# Designing a nanobody against a LuxR-type helix-turn-helix domain

A lone tryptophan sits in the last helix of the target, an HTH luxR-type domain-containing protein from Actinomycetes. With two nearby arginines and a strand near the N-terminus, it forms the site for a 120-residue nanobody. All structures and outcomes here are computed, with each effect judged by comparing predicted interfaces, and none is measured.

Target sequence: MVGKPVLDEEDLRLLRLLAAGLPLETVARQLGLSERTVRRRIRAVCDRLGVNAPIQAVVWAVRRGML

Starting nanobody: QVQLQESGGGLVQAGGSLRLSCAASGSISSLITSGWYRQAPGKQRELLASILSDGRTFYADSVKDRFTISRDNAKNTVYLQINSLKPEDTAVYYCNSYSRRSGGELWEYWGQGTQVTVSS

Predicted starting complex, target first:
Amino acid sequence: MVGKPVLDEEDLRLLRLLAAGLPLETVARQLGLSERTVRRRIRAVCDRLGVNAPIQAVVWAVRRGML
Amino acid sequence: QVQLQESGGGLVQAGGSLRLSCAASGSISSLITSGWYRQAPGKQRELLASILSDGRTFYADSVKDRFTISRDNAKNTVYLQINSLKPEDTAVYYCNSYSRRSGGELWEYWGQGTQVTVSS
């Protein structure tokens, strides 16, 4: 089977911040992004992983040893 | 590239056991995690168990008392021992692996699957 990319370093950094339980405002500040941009990136990660909520993306990654 | 090949599926009576094997070849030094999944007709594919390169394991609650994931590094093979099988365990079982490539990107690889059928 041919492999496919699933997450990059920026996705992982975002997920680590979410896993730390930080408010979205703080996540955005630490990433140097607007809250709107952070929300858009969270949605893109969730869509790529086939999950519906940010916590599900974090769980997805933890169960696969990525965090 | 990584190639994964499952084996060990088949028809088994309820209460029985099987050992599924997933042999990995190719660029396997970059693998960080291997896992076993299953998909029954009409249902979503679900993660059953994973094993990390450092030996840590995870199990889904639905199977943690009956299934055991393990790895033989000499054979580059990950196993799933599936015990006390029930008709509801009937599914195609898949192994997968994740690798971390240069640049930090995570890649996903799948085997083709092996059928497990549990008769009552």

Numbering is sequential along each chain and follows no antibody scheme. Every change is in the nanobody, and the residues it touches belong to the target. Each mutant is built from and compared with the reference, the best design so far.

## The helix end and the CDR3 loop

Can S50→G + R100→Y be regarded as beneficial for binding? In CDR2, S50 hydrogen-bonds to the backbone of target R63. In CDR3, R100 forms a salt bridge with target E9 but lies near the like charge of R16.

No, the pair is predicted to be highly detrimental. The mutant has no reliable pose, so its contacts cannot be read. Glycine lacks the hydroxyl and tyrosine the charge, and either loss could matter.

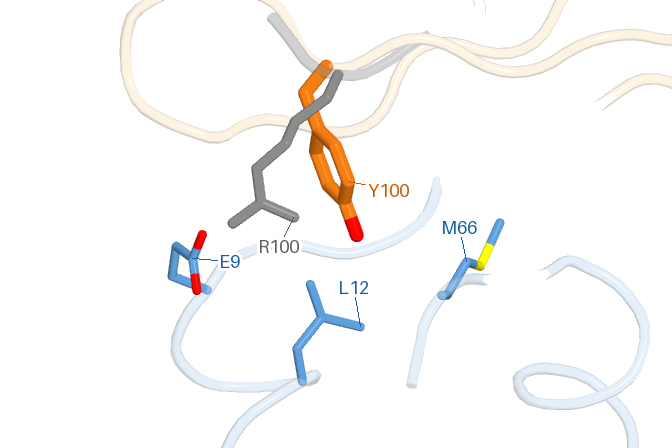
R100→Y laid onto the reference pose near target E9, L12 and M66, with the old side chain gray, the new one orange and target residues blue. Each close-up shows one of several predicted models, with close polar atoms joined by dashes; the text follows the consensus of the predictions, so the two can differ.

What does S50→P + G104→L do to the interaction? S50 holds the backbone of target R63, while G104 in CDR3 only brushes L7, D8, E9 and L12.

It greatly loosens the modelled interaction. L104 rests against E9, but P50 hardly reaches R63. Proline cannot donate serine's hydrogen bond, and leucine is an awkward partner for an acidic residue, so both may contribute.

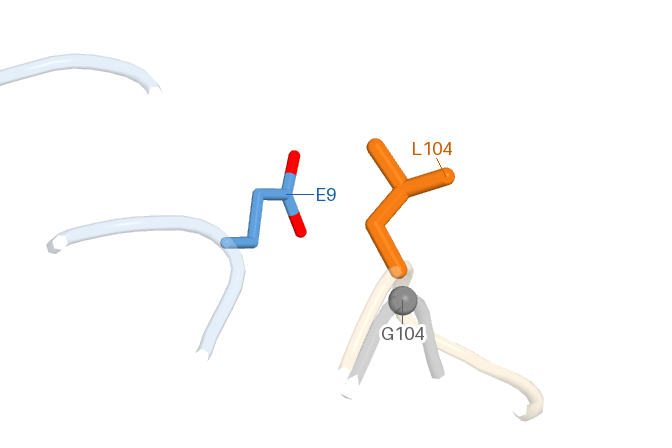
G104→L beside target E9.

Does F58→W + L106→I reduce affinity? F58 in CDR2 lies against target R63. L106 in CDR3 makes backbone hydrogen bonds with V6 and L7 and touches L7, L12 and M66.

No, predicted affinity increases, and this mutant becomes the reference. W58 stays on R63, while I106 keeps the leucine's contacts and adds V6. Isoleucine favors strand geometry and tryptophan offers arginine a broader face, but the pairing leaves the credit unassigned.

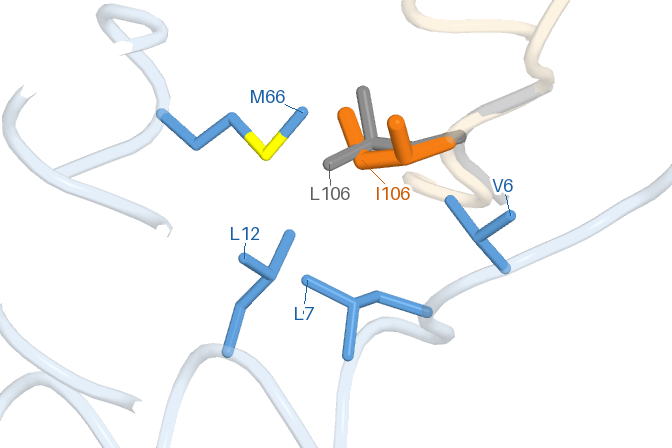
L106→I among target V6, L7, L12 and M66.

## The N-terminal strand and the patch around W60

Is L52→Q + W107→Y beneficial for engaging the target? L52 in CDR2 touches target G65, and W107 in CDR3 covers G3, K4 and P5.

No, it is predicted to be inconsequential, and the reference stays. Both new residues keep those contacts, and nanobody Y109 picks up target V2. A smaller aromatic ring seems enough to cover this stretch.

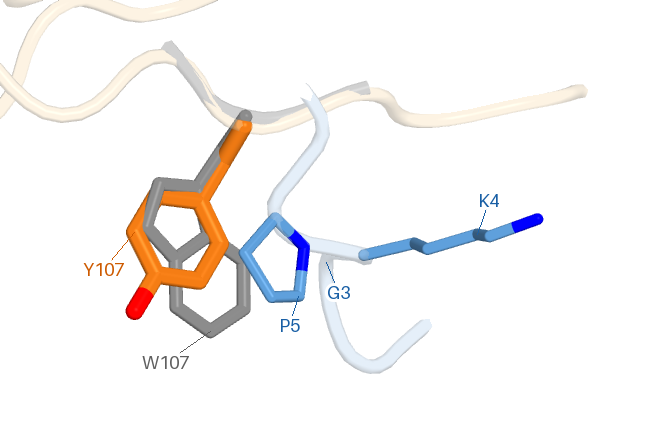
W107→Y against target G3, K4 and P5.

What happens to the interaction with Y98→P + E105→T? Both are in CDR3, where Y98 spans target V6, W60, R64 and M66, and E105 touches P5 and D8.

The predicted interaction becomes much looser. P98 reaches only M66 and T105 only P5, although nanobody L47 gains contact with R63. Proline probably cannot fill the space where tyrosine bridges the target's strand and helix.

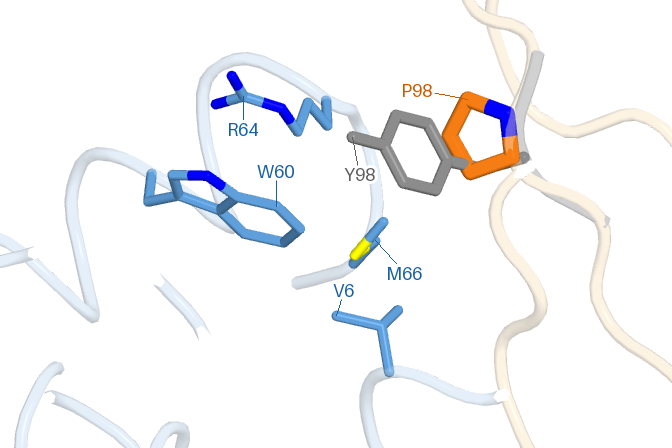
Y98→P facing target V6, W60, R64 and M66.

Does S50→G + G104→I lower affinity? S50 bonds to the backbone of target R63, and G104 grazes the stretch around E9.

Yes, computed affinity decreases. I104 gains a backbone hydrogen bond with E9, but G50 has no lasting contact and nanobody L52 leaves G65. All three mutants lacking S50 fare worse, which suggests its hydroxyl matters, though each carries a second change.

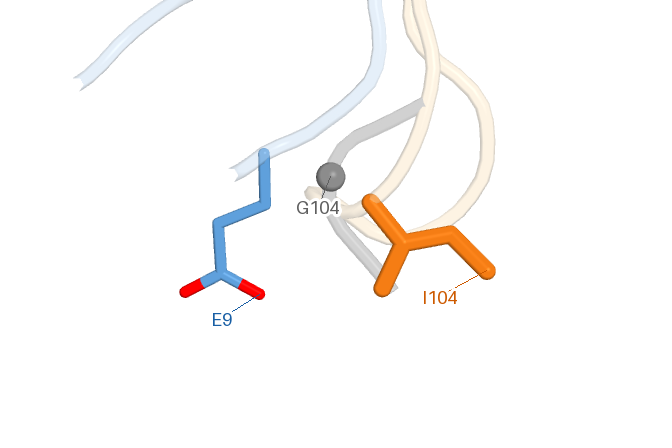
G104→I beside target E9.

Can Y98→V + G104→F be counted as beneficial? Y98 contacts target V6, W60, R64 and M66, whereas G104 has only glancing contacts.

No, it is strongly detrimental in the prediction. F104 leans on E9 and bonds to its backbone, and nanobody L47 meets R63, but V98 loses V6 and R64. Valine seems too short for this patch, and bulk at 104 may carry its own cost.

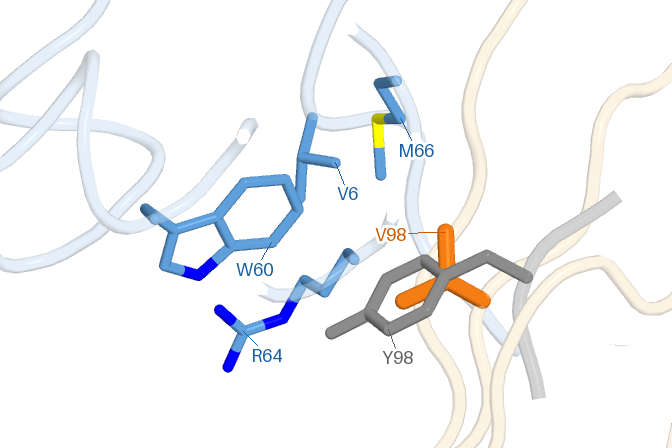
Y98→V facing target V6, W60, R64 and M66.

## The arginines and the rim of the site

How does W58→F + S99→F affect the interaction? W58 lies on target R63, and S99 in CDR3 makes no consistent contact.

Nothing notable follows, and the modelled interaction holds. F58 still meets R63, and F99 finds no stable partner. Nanobody L47 gains R63 while I106 loses side-chain contact with L7. Either ring appears to serve at 58, hinting that I106 drives the earlier gain. The reference keeps W58.

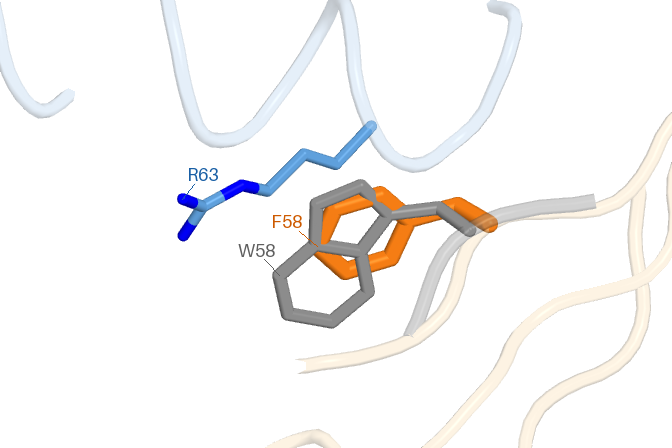
W58→F against target R63.

Does T33→S + E105→T reduce affinity? In the reference, T33 in CDR1 rests on target R64 without the hydrogen bond it makes in the starting design. E105 touches P5 and D8.

No, affinity is predicted to rise, and this mutant is the new reference. S33 touches R64 and bonds to its backbone, and T105 keeps both contacts. Nanobody I32 now reaches M66, and L52 reaches R64. The smaller serine may let CDR1 settle closer, while threonine removes a negative charge beside D8. Either could explain the gain.

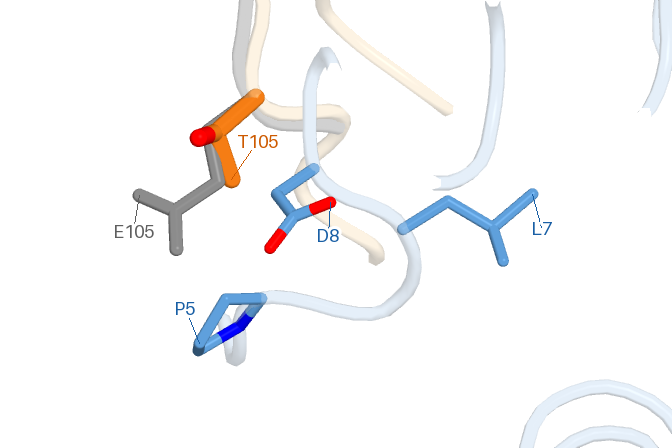
E105→T near target P5, L7 and D8.

Is I32→F + W107→F of benefit to binding? I32 in CDR1 touches target M66, and W107 covers G3, K4 and P5.

No, the computed effect is negligible, and neither change is kept. Both phenylalanines retain those contacts. Nanobody V2 gains a backbone bond with target M1, and Y109 meets target V2, while S33 and L52 pack less against R64 and T105 leaves P5. Position 107 again seems content with another aromatic ring.

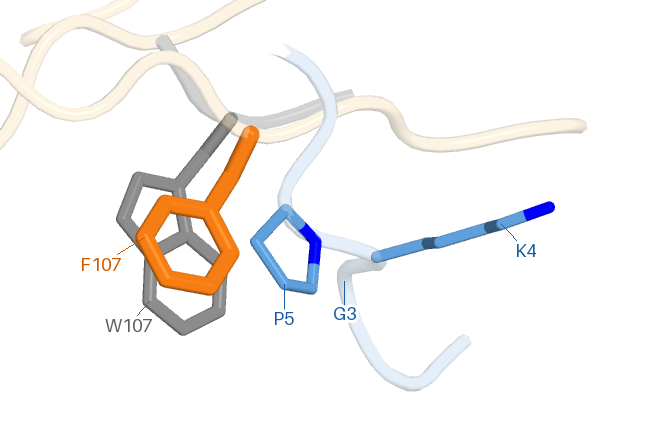
W107→F against target G3, K4 and P5.

## CDR3 along the target strand

What does G103→Y + W107→D do to the interaction? G103 in CDR3 just skims target E9, while W107 lies across G3, K4 and P5.

It loosens the predicted interaction severely, leaving no trustworthy pose. Aspartate might seem a match for K4, but it cannot supply a flat surface for the proline and neighboring backbone. Replacing glycine may also strain the loop.

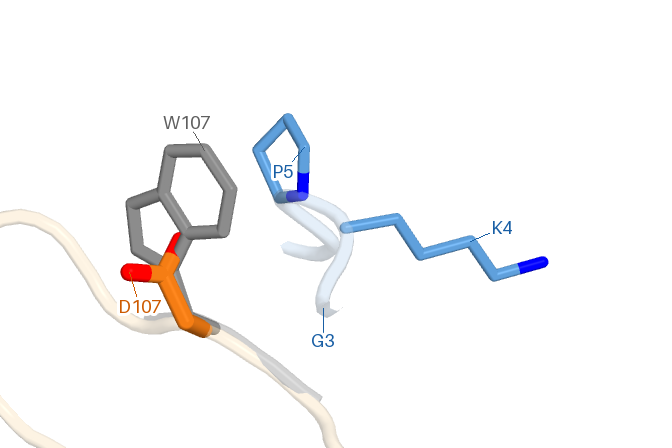
W107→D laid onto the reference pose beside target G3, K4 and P5.

Does Y98→I + Y109→W weaken affinity? Y98 bridges target V6, W60, R64 and M66, and Y109 in CDR3 touches G3.

Yes, predicted affinity falls sharply. W109 stays on G3, but I98 loses V6 and W60. Nanobody I32 shifts from M66 to G65, S33 and L52 stop packing against R64, and Q112 gains M1. Hydrophobic character alone seems insufficient at 98 without the ring's reach.

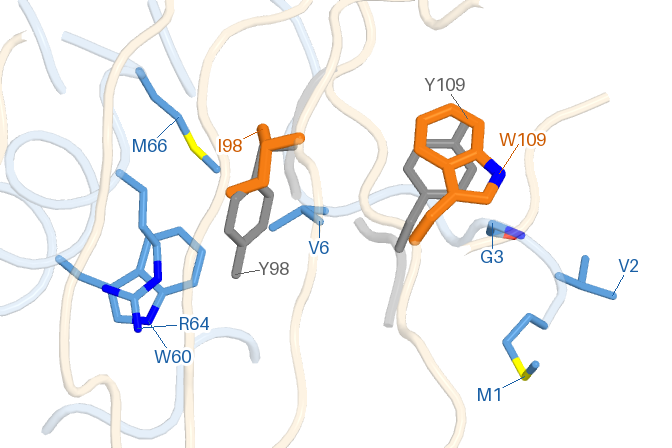
Y98→I + Y109→W with target M1, V2, G3, V6, W60, R64 and M66.

Can I106→L + E108→Y be considered beneficial? I106 pairs with the backbone of target V6 and L7 and touches V6, L12 and M66. E108, also in CDR3, bonds to the backbone of K4.

No, the model finds it very detrimental. The backbone bonds survive, L106 loses side-chain contact with V6, and Y108 lies against K4 and V6. These contacts do not explain so large a drop. Losing isoleucine's fit or the negative charge near K4 may contribute.

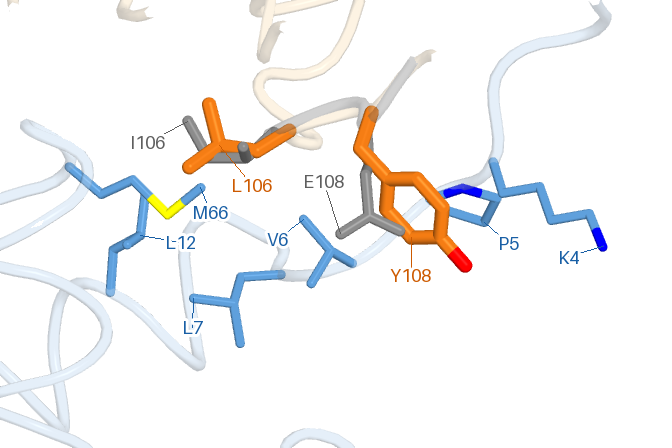
I106→L + E108→Y with target K4, P5, V6, L7, L12 and M66.

## Where CDR2 and CDR3 meet the target

What effect does W58→F + T105→V have on the interaction? W58 sits against target R63, and T105 against P5 and D8.

The modelled interaction holds about steady, and the reference stands. Both replacements keep the same partners. Valine has threonine's shape without its hydroxyl, so that group appears dispensable at 105.

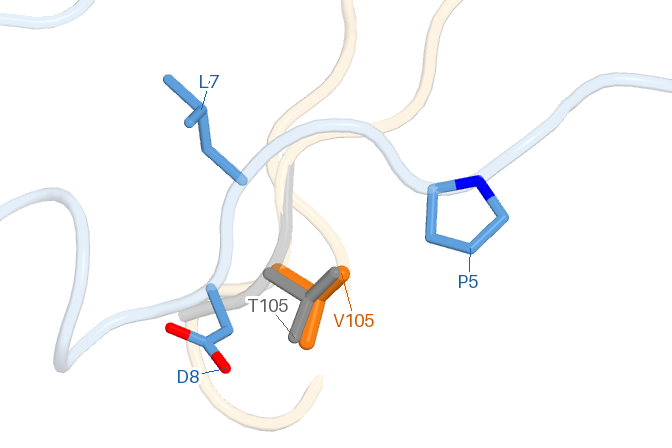
T105→V near target P5, L7 and D8.

Does L52→R + Y98→I reduce affinity? L52 touches target R64 and G65, and Y98 contacts V6, W60, R64 and M66.

Yes, expected affinity decreases. I98 keeps only M66, R52 keeps G65 but not R64, S33 no longer packs against R64, and T105 leaves D8. Nanobody R52 and R56 bond to the backbone of target L67, G104 bonds to that of E9, and L47 meets R64. These additions may soften the loss of tyrosine, but they do not appear to make up for it.

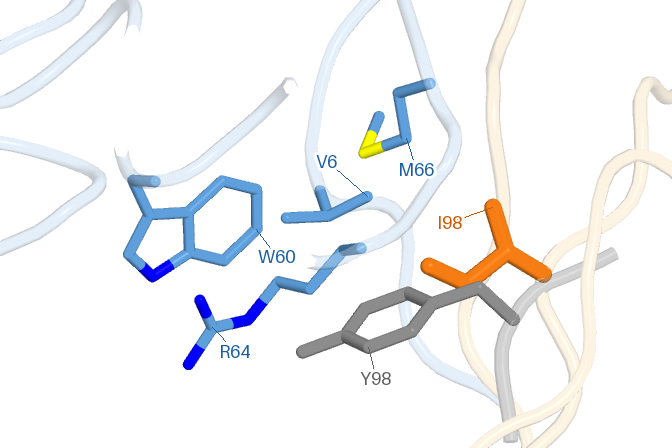
Y98→I facing target V6, W60, R64 and M66.

Is T105→H + W107→N beneficial for engagement? T105 touches target P5 and D8, and W107 covers G3, K4 and P5.

No, it is predicted to be highly detrimental, and no dependable pose emerges. Asparagine, like aspartate, is small and polar, which again suggests a need for a ring at 107. Histidine's share cannot be separated out.

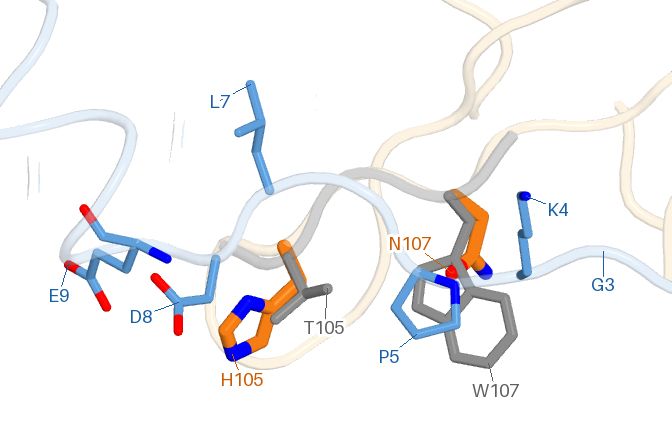
T105→H + W107→N laid onto the reference pose along target G3, K4, P5, L7, D8 and E9.

## What this target wants

The best design carries T33→S + F58→W + E105→T + L106→I. It is predicted to bind far better than the starting nanobody, with a confidently modelled interface.

Final nanobody: QVQLQESGGGLVQAGGSLRLSCAASGSISSLISSGWYRQAPGKQRELLASILSDGRTWYADSVKDRFTISRDNAKNTVYLQINSLKPEDTAVYYCNSYSRRSGGTIWEYWGQGTQVTVSS

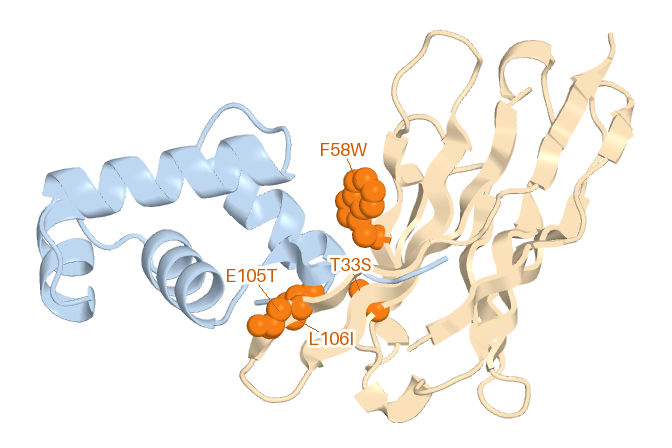
The whole final complex, with the target pale blue, the nanobody pale orange and side chains that differ from the start as orange spheres.

The predictions favor a CDR3 that pairs its backbone with the target's N-terminal strand through positions 106 and 108, with isoleucine and glutamate as the side chains. They favor tyrosine at 98, spanning target V6, W60, R64 and M66, and an aromatic ring at 107, where tryptophan, tyrosine and phenylalanine all serve. At 105, a small uncharged threonine or valine fits beside target P5 and D8.

At the helix end, they favor serines at 33 and 50 to bond to the backbone of target R64 and R63, with tryptophan or phenylalanine at 58 against R63. Framework Y37, never varied, adds a hydrogen bond to R64. Positions 32, 52 and 99 appear more tolerant.

Because all changes come in pairs, the warnings are inferences. The predictions argue against proline or short aliphatic residues at 98, small polar residues at 107 and losing the hydroxyl at 50. Bulky replacements for the glycines at 103 and 104, and tyrosine at 100 or 108, appear only in poorer mutants and are best treated with caution.